# Changes to a minibinder against RelE

The target is the bacterial addiction module toxin RelE.

Target sequence: MMEIFWTMLASQDRKRIREYIAEQNLMAAIELDERIGYSASSLAGQPYKGRNGRVEGTRELVIHPHFVLVYEVDSQWGKVYILRVLHTAQKWP

Starting binder sequence: MSFEEYIKAIKYPELRELGKRLKEAAESGDAEEFKRLKHEAYEKFFINPDVSEEDHEAAYGLIYLAQIAIAKR

The predicted pose of the binder on its target:
């Protein structure tokens, strides 16, 4: 199983999403945040289930119709780095 | 943004030095050094809470530019 690492920028993305949704619906924010966490954790056993990302070497896992988890698999070191959690309309890089 | 503009934007000193090395690897086409430097960025800096969001973004941009430059070879 791969080890999952959250970059600080990805953690900040997740926090902003939770805060934004919570202003309108706290239960929806909690549910989405749990789904983000579960989706990232699932990559430990299935690191390649996301699609190939727009940037060579990255992958994207759809968490929600409008949200994607951008990550990179470092198979040499057995690590998955969560790089961003983005709304699908956001530019990245 | 250019390599120099990204490097100048990075305030965290060790990350800015890594940015200079990313530029050098990209200019020389050293794909193996690029991979090593990217791994170092992820392991030492991008999971480090002392590195600001702005520095993370600048370093991501640098890595992206370096990757494009190396891919053209």
């Amino acid at each position: 199983m791969m080890e999952i690492f959250w970059t600080m920028l990805a953690s900040q993305d997740r926090k902003r999403i939770r805060e934004y949704i919570a202003e309108q619906n706290l239960m929806a924010a909690i549910e989405l945040d749990e789904r983000i966490g579960y989706s990232a954790s699932s990559l430990a056993g299935q690191p390649y289930k996301g699609r190939n990302g727009r940037v060579e070497g990255t992958r994207e896992l759809v968490i929600h119709p409008h949200f994607v988890l951008v990550y990179e698999v470092d198979s040499q070191w057995g690590k998955v780095y969560i790089l961003r959690v983005l709304h699908t309309a956001q530019k990245w890089p | 943004m250019s390599f120099e503009e990204y490097i100048k934007a990075i305030k965290y000193p060790e990350l800015r030095e890594l940015g200079k090395r990313l530029k050098e690897a990209a200019e020389s086409g050293d794909a193996e050094e690029f991979k090593r430097l990217k791994h170092e960025a992820y392991e030492k800096f991008f999971i480090n809470p002392d590195v600001s969001e702005e520095d993370h973004e600048a370093a991501y941009g640098l890595i992206y530019l370096a990757q494009i430059a190396i891919a053209k070879r």

All structures and effects on binding described here are computed rather than measured.

## Design 1

The starting binder takes two changes: tyrosine 42 to methionine and proline 49 to lysine. Tyr42, in helix 3, hydrogen-bonds to target Glu72 and rests against target Tyr81 and Leu83. Pro49, in a loop, touches target Met8.

Predicted binding is reduced, so the starting binder remains the working design. The model finds no reliable placement for the variant. Losing either the aromatic contacts or the loop's stiffness could be responsible.

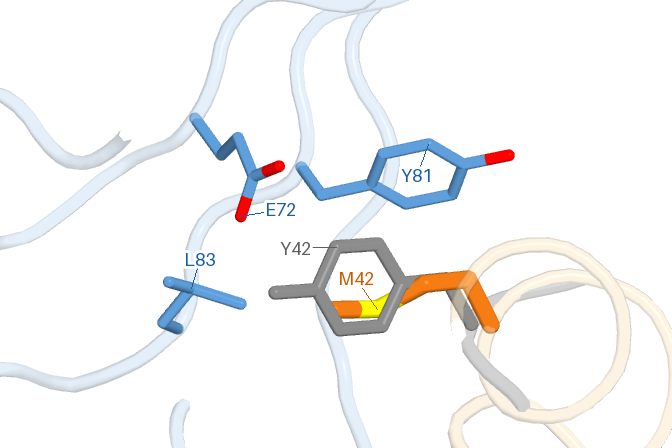
Tyrosine 42 to methionine, with the old side chain gray, the new one orange, and target Glu72, Tyr81 and Leu83 blue. Each close-up shows one of several predicted models, with close polar atoms joined by dashes; the text goes by what most predictions agree on, which may be fewer bonds.

## Design 2

The change is glutamate 57 to isoleucine, in helix 4, where Glu57 lies against target Leu9.

Predicted binding is essentially unchanged, and Glu57 stays. Ile57 also meets target Leu9, so a more hydrophobic side chain apparently adds little here.

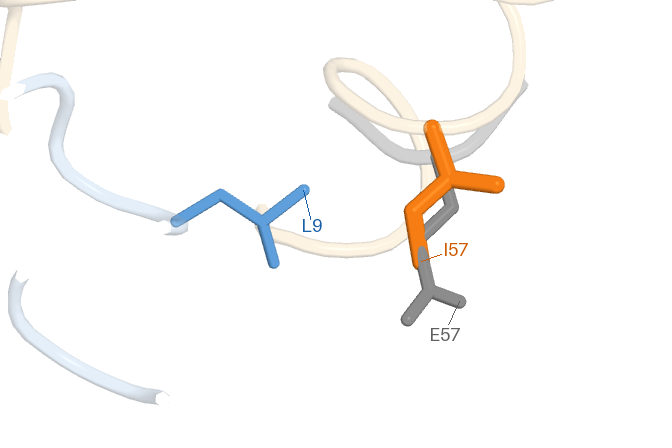
Glutamate 57 to isoleucine, beside target Leu9.

## Design 3

Binder His56, in helix 4, also leans on target Leu9. This design changes histidine 56 to tryptophan.

It scores far below the working design and is dropped. No dependable complex emerges, perhaps because the large indole ring lacks room.

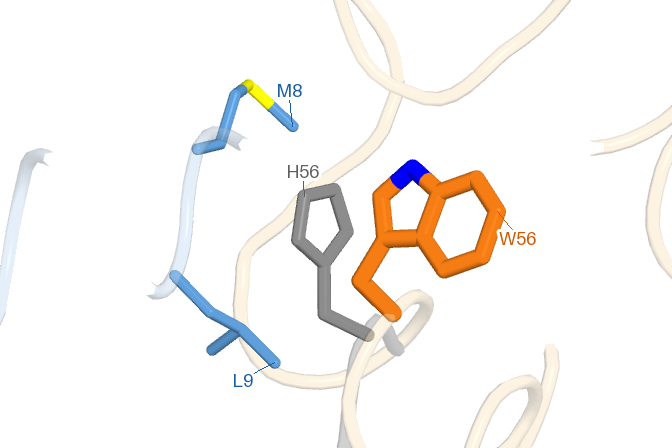
Histidine 56 to tryptophan, near target Met8 and Leu9.

## Design 4

Next comes tyrosine 60 to phenylalanine, in helix 4. Tyr60 only grazes target Leu83.

The design scores about level with the working design, which keeps Tyr60. Phe60 settles against target Leu9 and Leu83, but the added contact brings no clear predicted benefit.

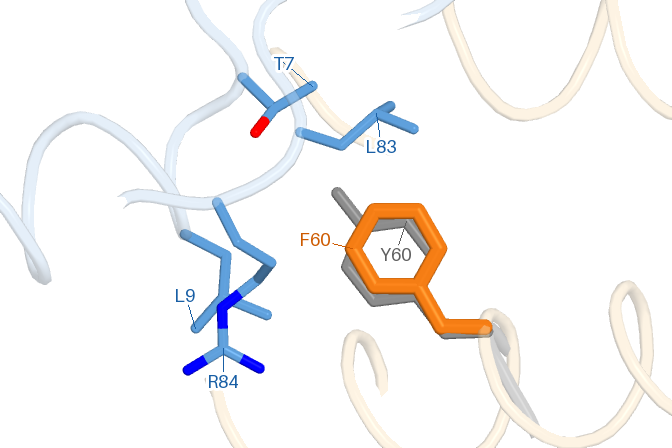
Tyrosine 60 to phenylalanine, among target Thr7, Leu9, Leu83 and Arg84.

## Design 5

Helix 4 takes two changes: histidine 56 to serine and glutamine 67 to arginine. Binder His56 touches target Leu9, while Gln67 rests on target Glu56 and hydrogen-bonds to its backbone.

Predicted binding is improved, and this becomes the working design. Arg67 keeps the glutamine's contacts and adds a salt bridge to target Glu72. Ser56 just brushes target Leu9, and binder Tyr60 now reaches target Arg84. A positive charge plausibly suits this acidic patch, and the small serine may let the helix settle, but neither change is tested alone.

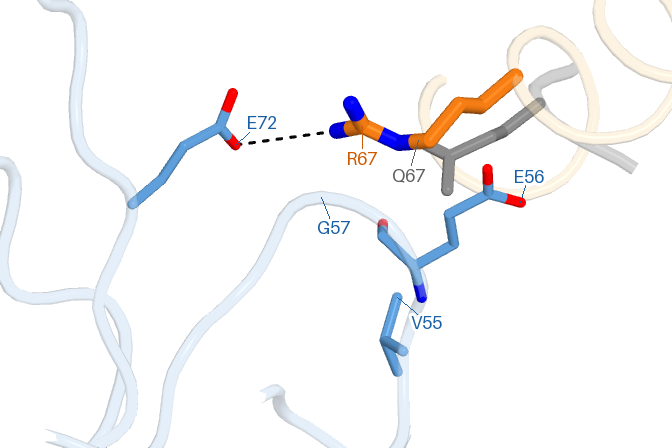
Glutamine 67 to arginine, with target Val55, Glu56, Gly57 and Glu72.

## Design 6

The change is phenylalanine 45 to leucine, in helix 3. Phe45 has no lasting contact with the target.

By the model, this design is far less likely to bind, and it is set aside. Its placement on the target is uncertain. Interface contacts do not explain the result, though the ring might support the binder's own structure.

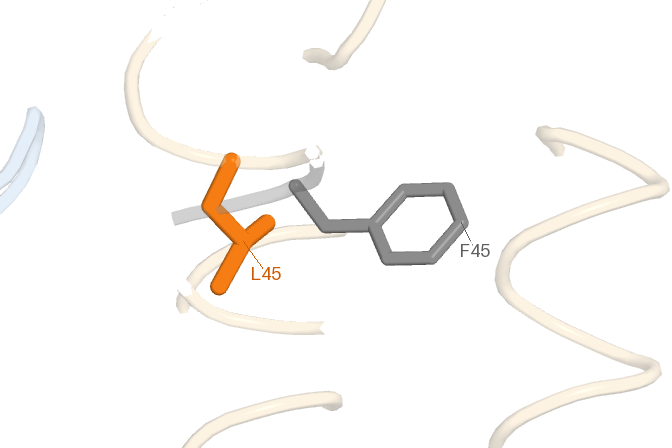
Phenylalanine 45 to leucine, with no target residue close enough to draw.

## Design 7

In helix 3, binder His39 hydrogen-bonds to target Asp74 and lies against target Trp77. The change is histidine 39 to arginine.

The result scores below the working design, so His39 stays. Arg39 holds on to target Trp77 but lacks the hydrogen bond. Binder Glu43 gains packing against target Tyr81, while Pro49 leaves target Met8 and Tyr60 loses target Thr7 and Arg84. The longer side chain may shift the whole binder.

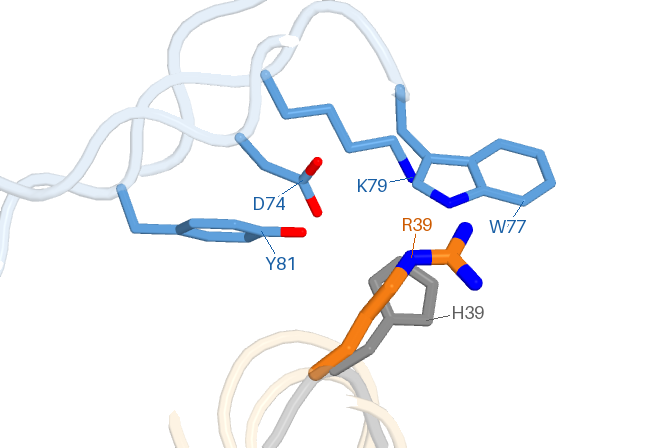
Histidine 39 to arginine, near target Asp74, Trp77, Lys79 and Tyr81.

## Design 8

This design changes glutamate 43 to leucine. From helix 3, Glu43 forms a salt bridge with target Lys79 and a hydrogen bond with target Tyr81.

Predicted binding is sharply reduced, and Glu43 is retained. The model cannot place the variant with confidence, probably because leucine can make neither polar interaction.

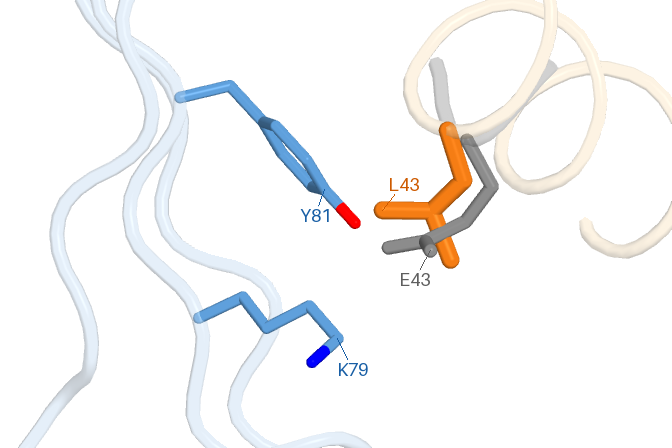
Glutamate 43 to leucine, beside target Lys79 and Tyr81.

## Design 9

Three changes come together: histidine 39 to arginine, glutamate 43 to phenylalanine and glutamate 57 to isoleucine. His39 contacts target Asp74 and Trp77, Glu43 pairs with target Lys79 and Tyr81, and Glu57 touches target Leu9.

The combination scores far below the working design and is discarded. Arg39 forms a salt bridge with target Asp74, hydrogen-bonds to target Gln76 and still meets target Trp77. However, Phe43 only skims target Tyr81, Ile57 scarcely reaches target Leu9, and binder Glu53 loses target Gln12. The missing Glu43 interactions are a likely contributor.

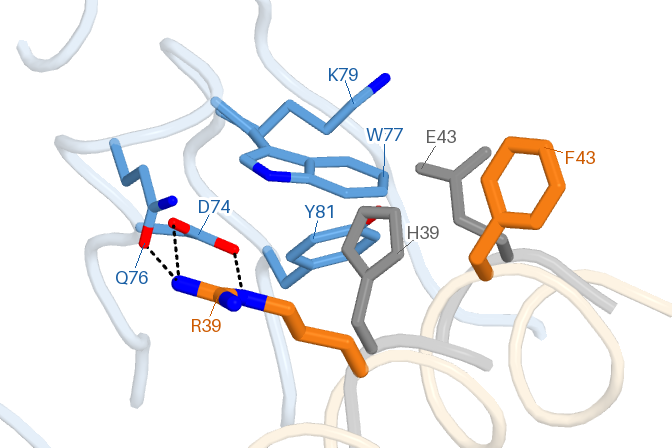
Histidine 39 to arginine and glutamate 43 to phenylalanine, with target Asp74, Gln76, Trp77, Lys79 and Tyr81.

## Design 10

The changes are glutamate 43 to glycine and phenylalanine 46 to isoleucine. Glu43 engages target Lys79 and Tyr81. Phe46, also in helix 3, covers target Thr7 and shares a backbone hydrogen bond with target Met8.

The model rates this design much less likely to bind, and neither change is kept. No convincing complex forms. Glycine removes the acidic group and tends to destabilize helices, which could explain this, although the part played by Ile46 is unresolved.

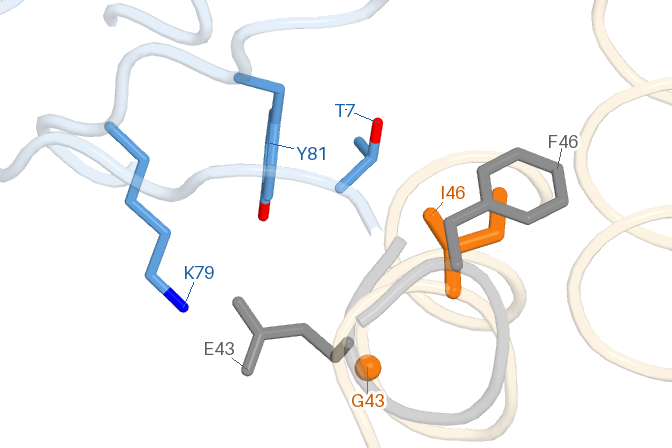
Glutamate 43 to glycine and phenylalanine 46 to isoleucine, near target Thr7, Lys79 and Tyr81.

## Design 11

Glutamate 43 to phenylalanine now comes alone, replacing the binder's polar partner for target Lys79 and Tyr81.

Predicted binding is reduced, and the working design stands. Phe43 lies against target Lys79 without pairing with its charge. Binder Glu53 loses target Gln12, and Tyr60 loses target Thr7 and Arg84. Together with the leucine result, this suggests that hydrophobic contact cannot replace the glutamate's bonds.

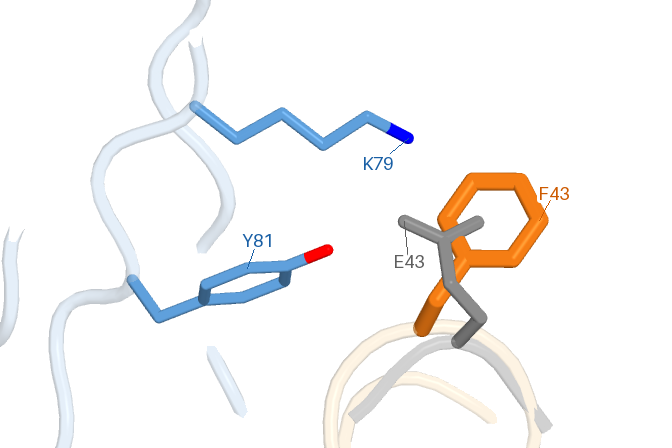
Glutamate 43 to phenylalanine, beside target Lys79 and Tyr81.

## Design 12

The change is tyrosine 60 to methionine. In the working design, Tyr60 nestles among target Leu9, Leu83, Arg84 and Trp92, with hydrogen bonds to target Thr7 and the Leu83 backbone.

Predicted binding is about the same, and Tyr60 stays. Met60 touches only target Leu9, and binder Arg67 stops packing against target Glu56. The contacts do not explain why these losses cost so little.

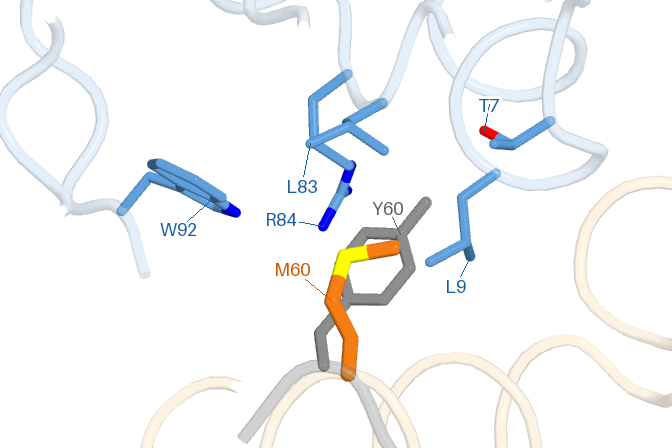
Tyrosine 60 to methionine, among target Thr7, Leu9, Leu83, Arg84 and Trp92.

## Design 13

This design pairs phenylalanine 46 to arginine with isoleucine 47 to valine. Phe46 meets target Thr7 and the Met8 backbone, while Ile47, in the following loop, lightly brushes target Trp6, Thr7 and Met8.

The pair scores far below the working design and is dropped. The binder has no well-defined position on the target. Arginine may be unwelcome near the target's aromatic Phe5 and Tyr81, though valine could also contribute.

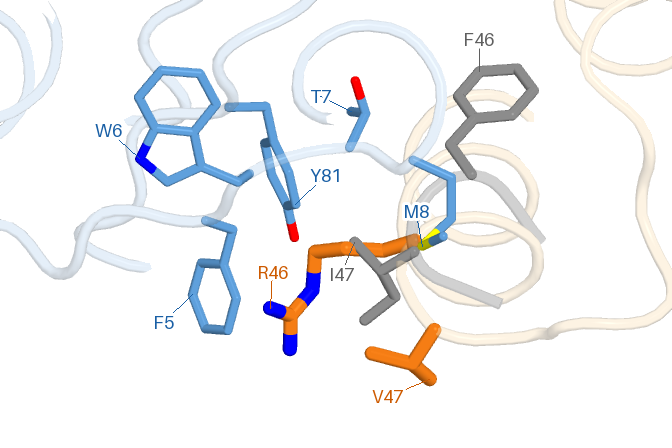
Phenylalanine 46 to arginine and isoleucine 47 to valine, overlaid on the earlier pose, with target Phe5, Trp6, Thr7, Met8 and Tyr81.

## Design 14

The changes are asparagine 48 to tryptophan and glutamate 53 to tyrosine. Loop residue Asn48 grazes target Met8. Glu53, in helix 4, touches target Leu9 and Gln12 and forms a salt bridge with target Arg16.

Predicted binding is greatly reduced, so neither change carries forward. The model offers no trustworthy arrangement. The lost charge pair and the added bulk are both plausible causes.

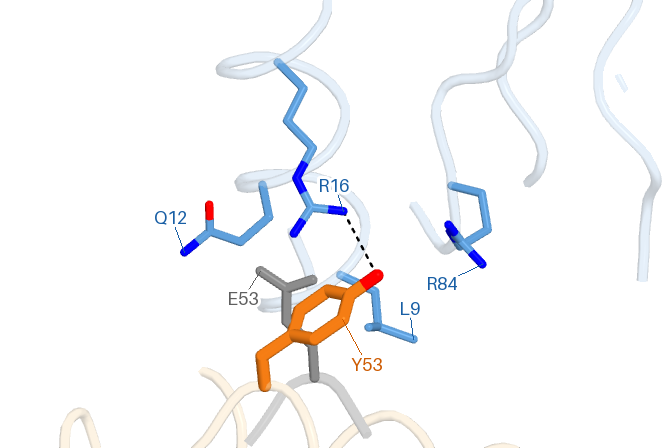
Glutamate 53 to tyrosine, near target Leu9, Gln12, Arg16 and Arg84.

## Design 15

This design changes lysine 38 to histidine, tyrosine 64 to tryptophan and arginine 67 to lysine. Lys38, in helix 3, and Arg67 both form salt bridges with target Glu72. Arg67 also contacts target Glu56, and Tyr64, in helix 4, rests on target Val55.

By the model it is less likely to bind, and the working design is retained. His38 hydrogen-bonds to target Glu72, Trp64 covers target Val55 and Glu56, and Lys67 keeps only the bond to the target Glu56 backbone. Binder Tyr42 gains target Thr7, while Tyr60 trades its hydrogen bonds for one to target Glu72 and leaves target Leu9. Losing both salt bridges may outweigh the gains.

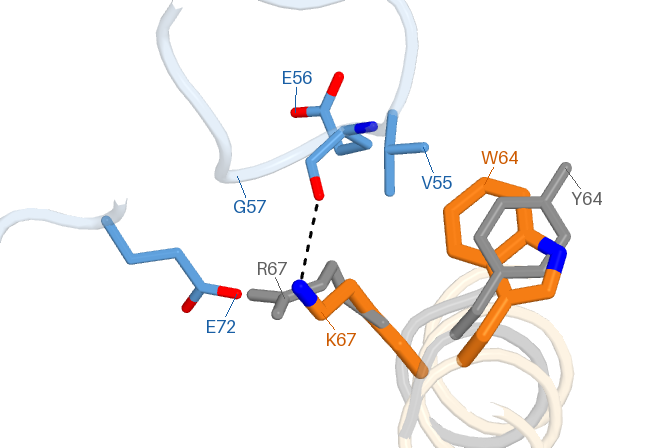
Tyrosine 64 to tryptophan and arginine 67 to lysine, with target Val55, Glu56, Gly57 and Glu72.

## Design 16

The changes are tyrosine 42 to arginine and tyrosine 60 to glutamine. Tyr42 contacts target Glu72, Tyr81 and Leu83, and Tyr60 contacts target Thr7, Leu9, Leu83, Arg84 and Trp92.

This design scores far below the working design, so both tyrosines stay. Arg42 forms a salt bridge with target Glu72 and touches target Tyr81, while Gln60 meets only target Leu9. Neither covers target Leu83. Since methionine is tolerated at binder position 60, the loss of Tyr42 or the polarity of glutamine may be what matters.

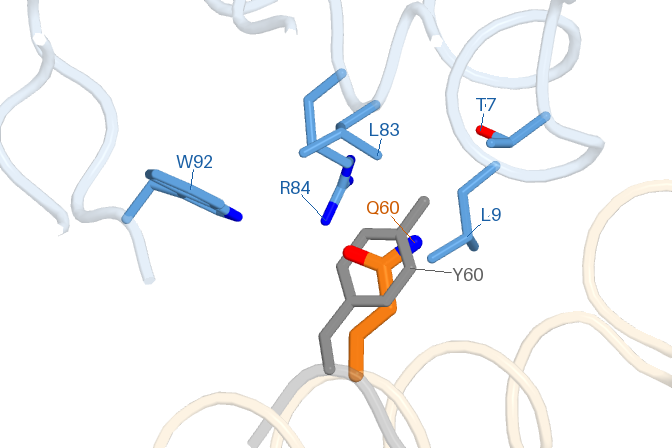
Tyrosine 60 to glutamine, among target Thr7, Leu9, Leu83, Arg84 and Trp92.

## Design 17

Tyrosine 64 to phenylalanine removes the hydroxyl from a binder ring that rests on target Val55.

The model finds this design more likely to bind, and it becomes the working design. Phe64 contacts target Val55, Thr58 and Trp92, while binder Tyr60 gives up target Trp92. Without its polar tip, the ring probably fits this largely nonpolar patch more closely.

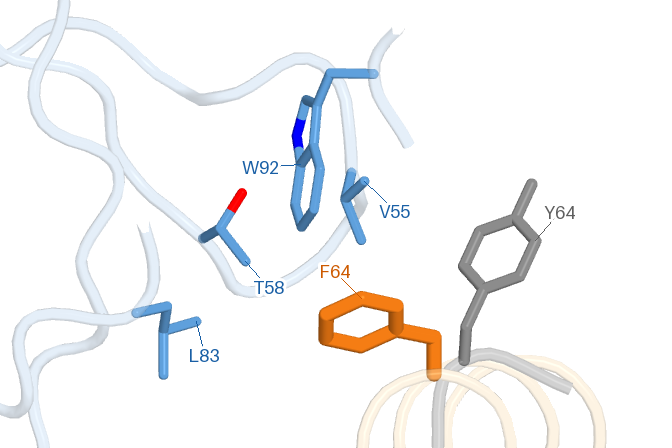
Tyrosine 64 to phenylalanine, with target Val55, Thr58, Leu83 and Trp92.

## Design 18

Histidine 39 to arginine is tried in the new working design, where His39 touches only target Trp77.

Predicted binding is reduced, and His39 remains. Arg39 also touches target Trp77, and binder Glu43 gains packing against target Tyr81, so the contacts leave the decline unexplained.

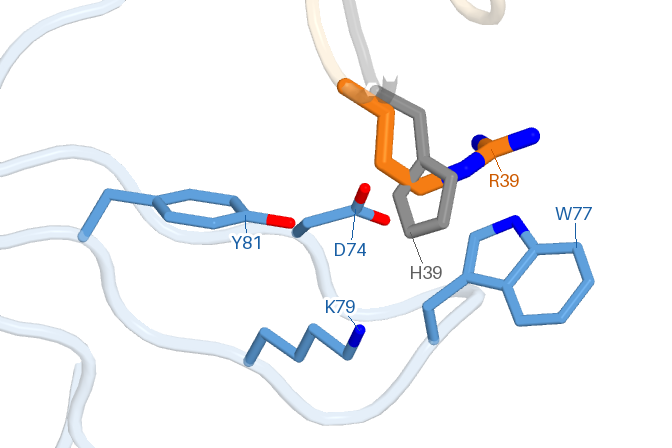
Histidine 39 to arginine, near target Asp74, Trp77, Lys79 and Tyr81.

## Design 19

The changes are phenylalanine 45 to leucine, phenylalanine 46 to isoleucine and glutamate 53 to aspartate. Phe45 has no stable target partner, Phe46 meets target Thr7 and the Met8 backbone, and Glu53 contacts target Leu9, Gln12 and Arg16.

The design scores above the working design and replaces it. Leu45 takes over the packing against target Thr7 and the backbone bond to target Met8, while Ile46 moves onto target Phe5 and Tyr81. Asp53 keeps target Leu9 and the salt bridge to target Arg16. Binder His39 gains target Lys79 and Tyr81, whereas Pro49 leaves target Met8 and Glu57 leaves target Leu9.

The end of helix 3 appears to rearrange. Leu45 alone sharply reduces predicted binding in design 6, so its value probably depends on the surrounding changes.

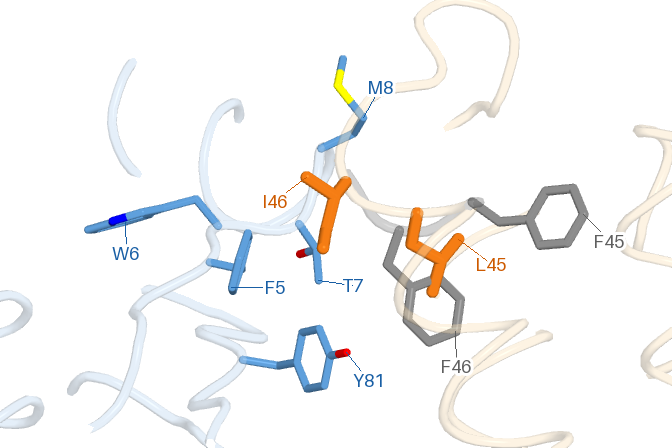
Phenylalanine 45 to leucine and phenylalanine 46 to isoleucine, with the old binder overlaid on the new pose, near target Phe5, Trp6, Thr7, Met8 and Tyr81.

## The resulting binder

Design 19 is the best overall, scoring far above the start with a confidently predicted interface. It carries Leu45, Ile46, Asp53, Ser56, Phe64 and Arg67.

Final binder sequence: MSFEEYIKAIKYPELRELGKRLKEAAESGDAEEFKRLKHEAYEKLIINPDVSDEDSEAAYGLIFLARIAIAKR

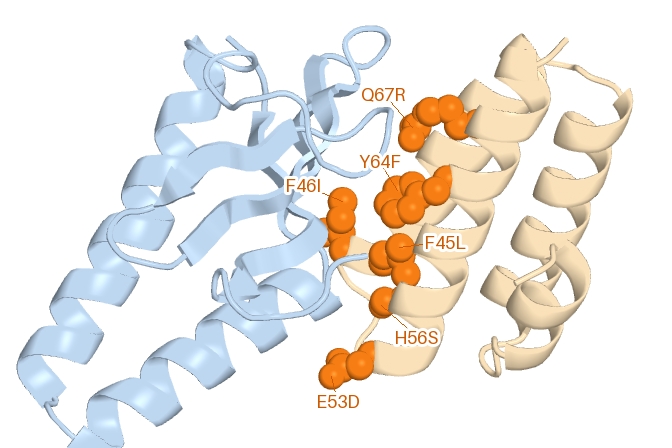
The final complex, with the target pale blue, the binder pale orange and side chains that differ from the start as orange spheres.

The predictions favor a binder that matches RelE's charges around a hydrophobic center. Basic Lys38 and Arg67 pair with target Glu72, and acidic residues at binder positions 43 and 53 pair with target Lys79 and Arg16. The evidence is clearest for Glu43.

In the center, the favored binder has aromatic Tyr42 against target Tyr81 and Leu83, and nonpolar Phe64 against target Val55, Thr58 and Trp92. Aliphatic Leu45 and Ile46, introduced together with Asp53, cover target Thr7 and Phe5 and preserve the backbone bond to target Met8. Binder position 60 accepts tyrosine, phenylalanine or methionine, position 56 accommodates a small serine, and position 39 prefers histidine to arginine.

The predictions argue against removing the binder's salt bridges, placing tryptophan at position 56 or introducing Leu45 alone. Arginine at binder position 42 or 46 also looks unfavorable, though each is seen only alongside another change.